Researcher: The target is the flagellar biosynthesis protein FlgN from Sporolactobacillus: MSVNQMKQVLEAMIQCHDALYKMAEQKRDAIKAGNAEAVGNITEKETPLVETLSRLEAQREKVMGEDLGPESEQASFSEWAAAILPEEKRDEWEKLYLELASRVYALKQANTLNQTLLRDSLLWVNLNLGLLKPQTHTLNNYHNPRVGQAPASVFSGRIDSRT

The starting design is a 75-residue minibinder: SPEIKEIEKEIEKLAKEIEKLKGKDEEKVAFLEDILNDAKEAIELGKKTSGEIKPAFLNLAISLLLLLKFFIKAN

Modelled complex:
């Protein structure tokens, strides 16, 4: 029962990460196009998948605790496999887990890129349309921070984030 | 916002888990801290953003924390 439950959870996590990765690619394209409405629409479609992934992670932890005891809920996959799986099945399950890990890493990379693109796109829009807040004219005269260098880390101005 | 508070609580929880690994596996700690810092940045950008882009930053933070949780238990 627990072995079947763990396999179902891991396979569902792979499928969920694949779906999120595809949406991350669509969102990347929308960010590059400056299409905030498309970003919002893709984000709405992502929300149920993120909720599903959260539930799958909780299920994985629950199976871990049921198999190894409550103190072992935070056990690694390798610890679970060593305790639960017959030796002849360990290579198959290690391959499945590495497949999942590869998907998780790919999604992490896509999410990190999208965060950078969103931040940079939002900054670009603010500079081109002027400032959104009344007291934000501290950006008033800088388009070339490279020569001065001082504004690059000016926290007396405080608003300037560097990436 | 209750969503932001929940995300910030998870950040603190996972930061404590990473602390337990310091001094034991420096490469893993550096990798995990990278993801944690990205999640922190996403939530801070979400606080400063309104409209349709705010949920995008919040979802990025949640997704990064789920990925971080996975990697803490990896190996």
């Amino acid at each position: 029962m627990s072995v079947n439950q763990m396999k179902q959870v891991l396979e569902a996590m792979i499928q969920c990460h694949d779906a999120l990765y595809k949406m991350a690619e669509q969102k990347r394209d929308a960010i590059k196009a400056g299409n905030a409405e498309a970003v919002g629409n893709i984000t709405e479609k992502e929300t149920p998948l993120v909720e599903t992934l959260s539930r799958l992670e909780a299920q994985r932890e629950k199976v871990m605790g049921e198999d190894l005891g409550p103190e072992s809920e935070q056990a690694s996959f390798s610890e679970w496999a060593a305790a639960i799986l017959p030796e002849e099945k360990r290579d198959e399950w290690e391959k499945l887990y590495l497949e999942l890990a590869s998907r998780v890493y790919a999604l992490k990379q896509a999410n990190t890129l999208n965060q950078t693109l969103l931040r940079d796109s939002l900054l670009w829009v603010n500079l081109n349309l002027g400032l959104l807040k009344p007291q934000t004219h501290t950006l008033n005269n800088y388009h070339n921070p490279r020569v001065g260098q001082a504004p690059a880390s000016v926290f007396s101005g405080r608003i300037d984030s560097r990436t | 916002s209750p969503e932001i508070k929940e995300i910030e609580k998870e950040i603190e929880k996972l930061a404590k888990e990473i602390e337990k690994l310091k001094g034991k596996d420096e490469e893993k700690v550096a990798f995990l801290e990278d993801i944690l810092n990205d999640a922190k940045e996403a939530i801070e950008l979400g606080k400063k953003t309104s409209g349709e882009i705010k949920p995008a930053f919040l979802n990025l933070a949640i997704s990064l924390l789920l990925l971080l949780k996975f990697f803490i238990k990896a190996n």

How does it sit?

Modeller: All structures and binding outcomes here are computed predictions, not measurements. The binder's third helix lies along the target's helices, meeting both hydrophobic and polar side chains, while its second helix runs beside the target from Y105 to R119.

Researcher: What do the binder mutations F31H and A56S do? F31 rests on target Y105, and A56 grazes V39, T43 and L118.

Modeller: That design scores far below the start. H31 keeps its contact, while S56 hydrogen-bonds to target K27 and meets T43. Binder I35 loses target K108. Added polarity may disturb the packing, but neither mutation is isolated.

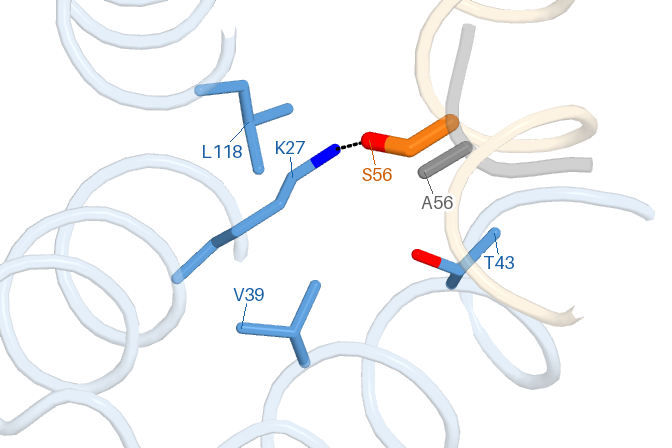
A56S near target K27, V39, T43 and L118, with the old side chain gray, the new orange and target residues blue. These views use one predicted model apiece and draw its polar contacts as dashes; the discussion ignores those that don't recur across predictions.

Researcher: And F70M? That ring sits against target Y97, L100, A101 and V104.

Modeller: It scores about level with the start, which remains the incumbent. The binder adopts a different pose, with M70 against target V50 and N111, so this says little about methionine in the original patch.

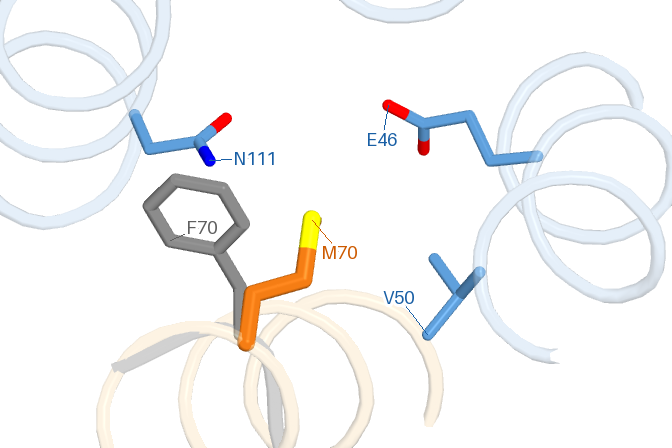
F70M near target E46, V50 and N111, with the old binder overlaid on the new pose.

Researcher: What about E41D with K69H? E41 bonds to target Q115 and R119, while K69 touches E57 and pairs with E61.

Modeller: The design is predicted to bind worse. The pose shifts, and H69 hydrogen-bonds to both target glutamates, but D41 only brushes Q115. The shorter acid may lack reach, though either mutation could be responsible.

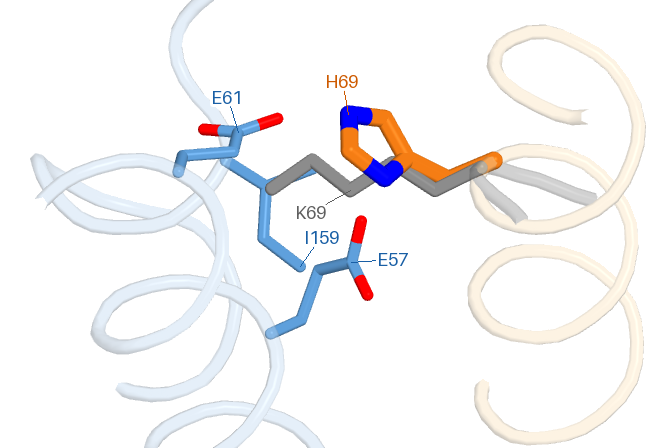
K69H with target E57 and E61.

Researcher: And E41Y alone, beside the same target Q115 and R119?

Modeller: It scores far below the incumbent. No reliable pose emerges, so losing the salt bridge is only a plausible explanation.

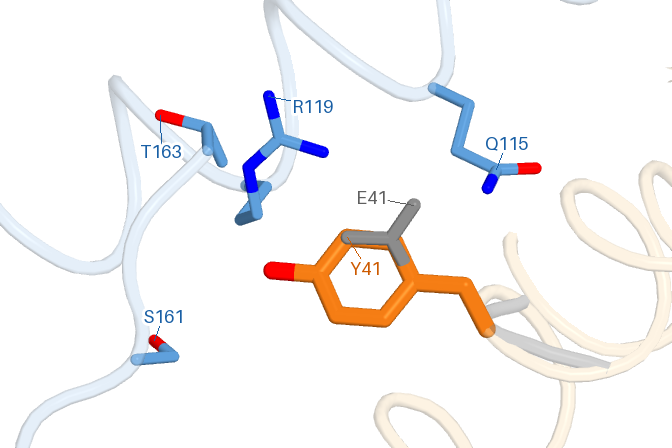
E41Y overlaid on the earlier pose, near target Q115 and R119.

Researcher: How about K69N with N75D? K69 meets target E57 and E61, and N75's backbone bonds to target S78.

Modeller: This is predicted to bind better and becomes the incumbent. N69 hydrogen-bonds to target E57, and D75 to S76 and S78. Binder K73 gains salt bridges to target E57 and E61, despite approaching R60. The rearranged polar network probably helps, but the credit belongs to the pair.

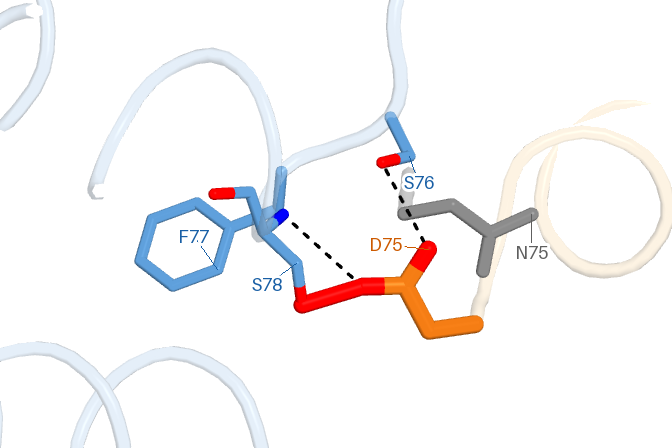
N75D with target S76, F77 and S78.

Researcher: What does L60P do? The leucine lies against target N111 and Q115.

Modeller: The design is predicted to bind far worse. The pose shifts, and P60 keeps only the N111 contact. Proline lacks the backbone hydrogen a helix needs, so it probably distorts the third helix.

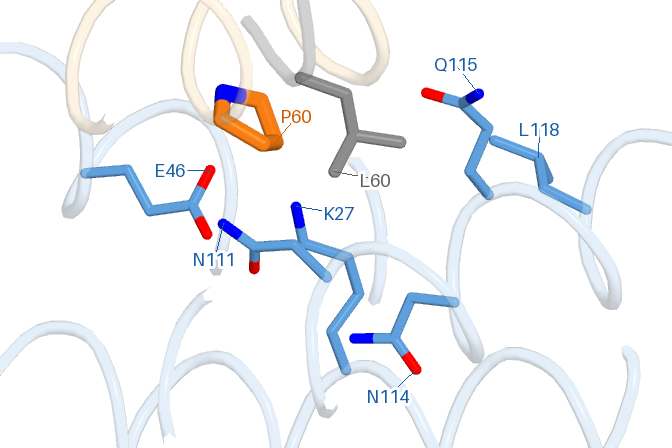
L60P near target N111, Q115 and L118.

Researcher: And L64F? This leucine only grazes target K108, N111, T112 and Q115.

Modeller: It scores above the incumbent and is kept. In a shifted pose, F64 presses on target N111 and T112, and binder D34 gains a salt bridge to K108. The ring likely fills space that leucine leaves open.

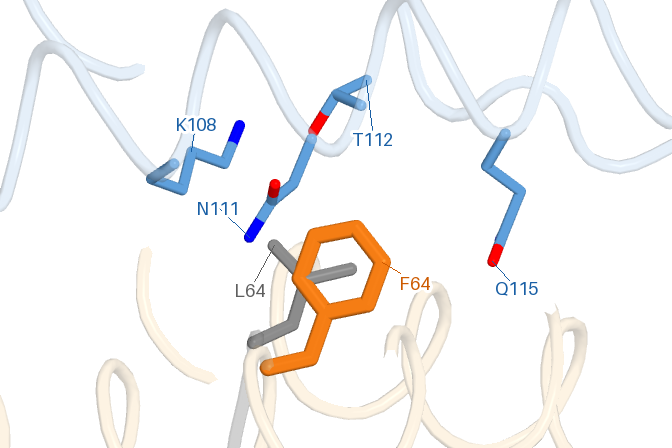
L64F with target K108, N111, T112 and Q115.

Researcher: What about S63Q? In the incumbent, the serine scarcely reaches target V50 and N111.

Modeller: Predicted binding is better, so it carries forward. Q63 hydrogen-bonds to target E46 and N111 and rests on V50. The pose shifts and binder N59 loses its hydrogen bonds, but glutamine's longer reach apparently outweighs that.

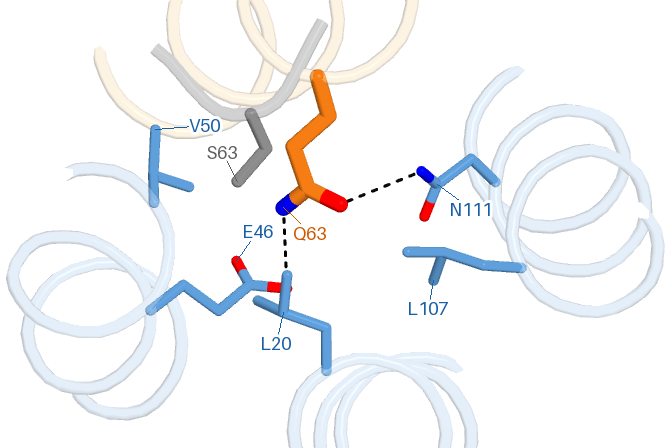
S63Q with target E46, V50 and N111.

Researcher: And L65I, where the leucine touches target F155?

Modeller: It scores about the same, and the incumbent stays. I65 has no steady target contact, suggesting that touching F155 from here adds little.

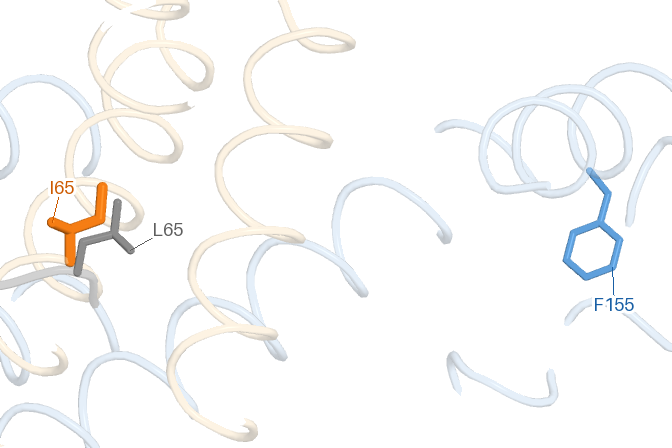
L65I with target F155.

Researcher: How do D38E and A42S fare? D38 bonds to target K108, T112 and, through its backbone, Q115, which A42 brushes.

Modeller: Predicted binding is essentially unchanged, and neither is kept. E38 preserves those bonds. S42 gains a hydrogen bond to target Q115 while binder E41 loses its own, perhaps an even trade.

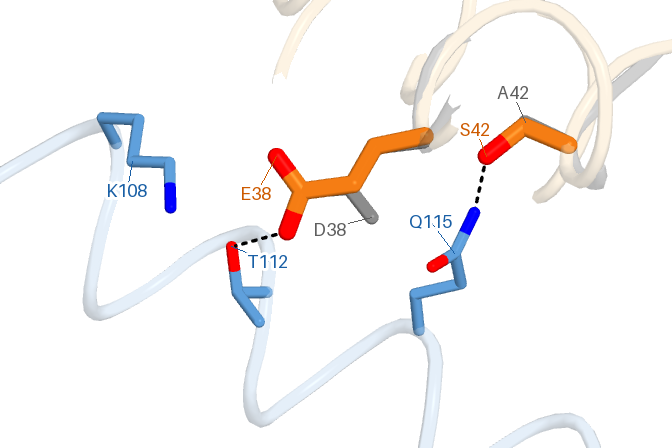
D38E and A42S with target K108, T112 and Q115.

Researcher: What of E41I with F64Y? E41 engages target Q115 and R119, and F64 meets N111 and T112.

Modeller: The pair scores below the incumbent. Y64 hydrogen-bonds to target Q115 and the backbone of N111 and T112, but I41 merely skims Q115. The lost salt bridge may dominate, consistent with the other E41 replacements, although tyrosine could also contribute.

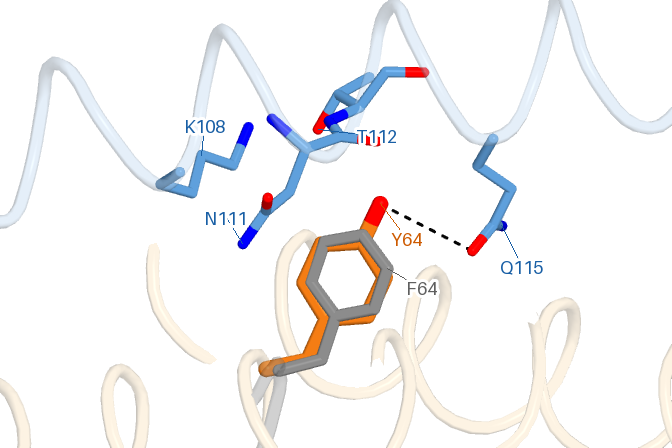
F64Y with target N111, T112 and Q115.

Researcher: And I62M? The isoleucine lightly touches target V50 and F155.

Modeller: It scores about level and is not kept. The pose shifts, yet M62 still only grazes V50, apparently adding no useful packing.

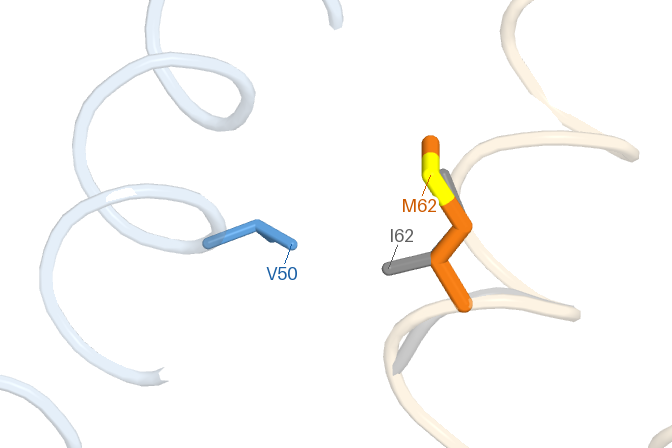
I62M near target V50, with the old binder overlaid on the new pose.

Researcher: What about E6Y, in the first helix? E6 skims target P151 and F155.

Modeller: Predicted binding hardly changes, so E6 stays. The pose shifts and Y6 finds no steady partner, suggesting a peripheral position.

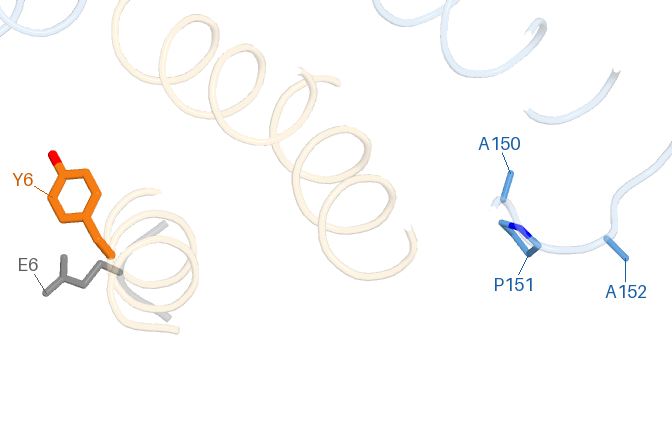
E6Y near target A150, P151 and A152.

Researcher: And D75N, restoring the starting residue? D75 hydrogen-bonds to target S76 and S78.

Modeller: The design roughly ties with the incumbent, which stands. The pose shifts and N75 hardly reaches either serine, so those bonds look dispensable. K69N may have mattered more in the earlier pair, but it is never tested alone.

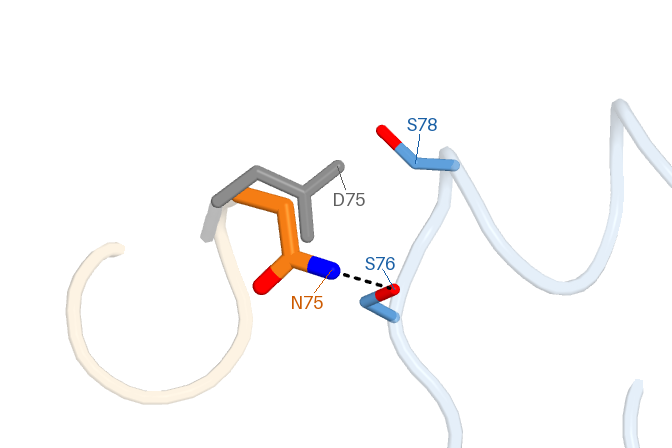
D75N with target S76 and S78.

Researcher: How about L66F with F70V? L66 now touches target V154, and F70 covers Y97, L100, A101 and V104.

Modeller: That is predicted to bind worse. F66 meets target L53 and E57, while V70 retains only V104. Reduced hydrophobic coverage is a likely cause, though the two effects cannot be separated.

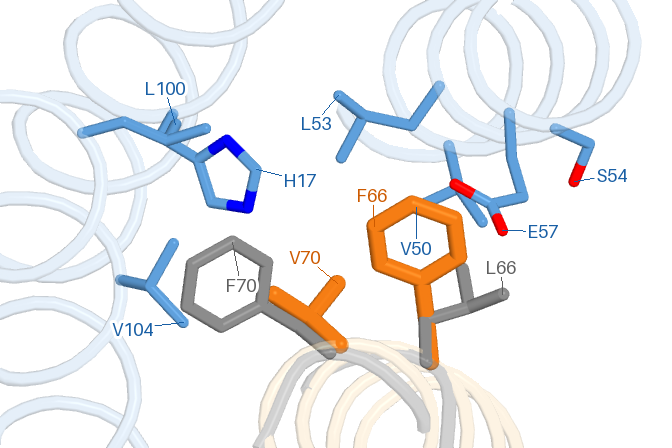
L66F and F70V near target L53, E57, L100 and V104.

Researcher: And I53F? The isoleucine nestles against target A36, V39 and L118.

Modeller: It scores on a par with the incumbent and is not adopted. F53 exchanges target V39 for L122 and L139, so this patch seems to accept either hydrophobic shape.

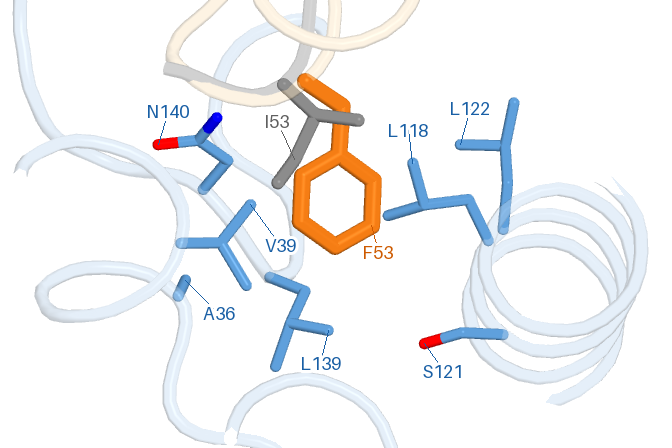
I53F with target A36, V39, L118, L122 and L139.

Researcher: What does E3D do? E3 leans on target V147.

Modeller: Predicted binding is about the same, and E3 stays. The pose shifts and D3 has no stable contact, so that interaction probably matters little.

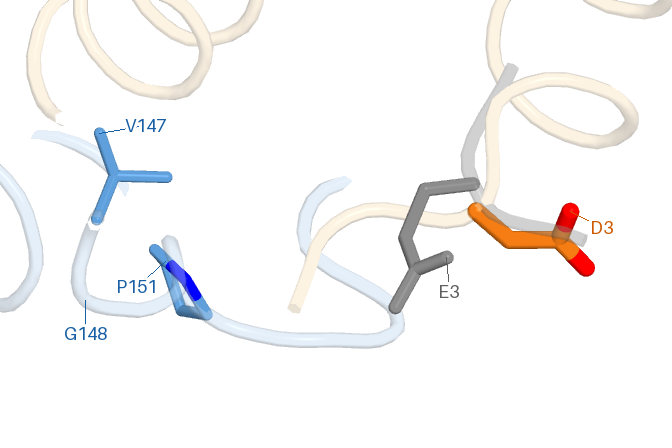
E3D near target V147, G148 and P151.

Researcher: Which design is best overall?

Modeller: The one carrying S63Q, L64F, K69N and N75D, which is predicted to bind far better than the start, with a confidently modelled interface: SPEIKEIEKEIEKLAKEIEKLKGKDEEKVAFLEDILNDAKEAIELGKKTSGEIKPAFLNLAIQFLLLLNFFIKAD

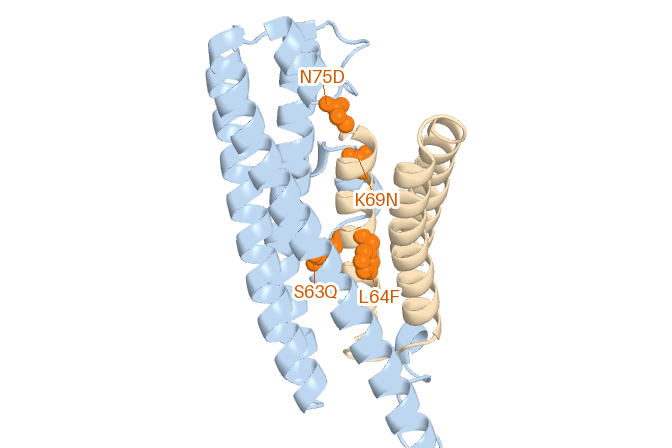
The final complex, with the target pale blue, the binder pale orange and side chains that differ from the start as orange spheres.

Researcher: What does this target want from a binder?

Modeller: The predictions favor side chains that reach across the central gap: a long polar Q63 between target E46 and N111, and an aromatic F64 against N111 and T112. Around them, hydrophobic binder residues F31, L67, F70 and F71 cover the patch around target V104 and Y105, while I53 and F57 cover L118. Binder acids D34 and D38 suit target K108, and a full-length glutamate at 41 suits Q115 and R119. Near the binder's end, polar N69 and basic K73 suit the acidic patch at target E57 and E61.

The predictions disfavor proline at binder position 60, replacing E41, making 31 and 56 polar together, and shrinking F70 while enlarging L66.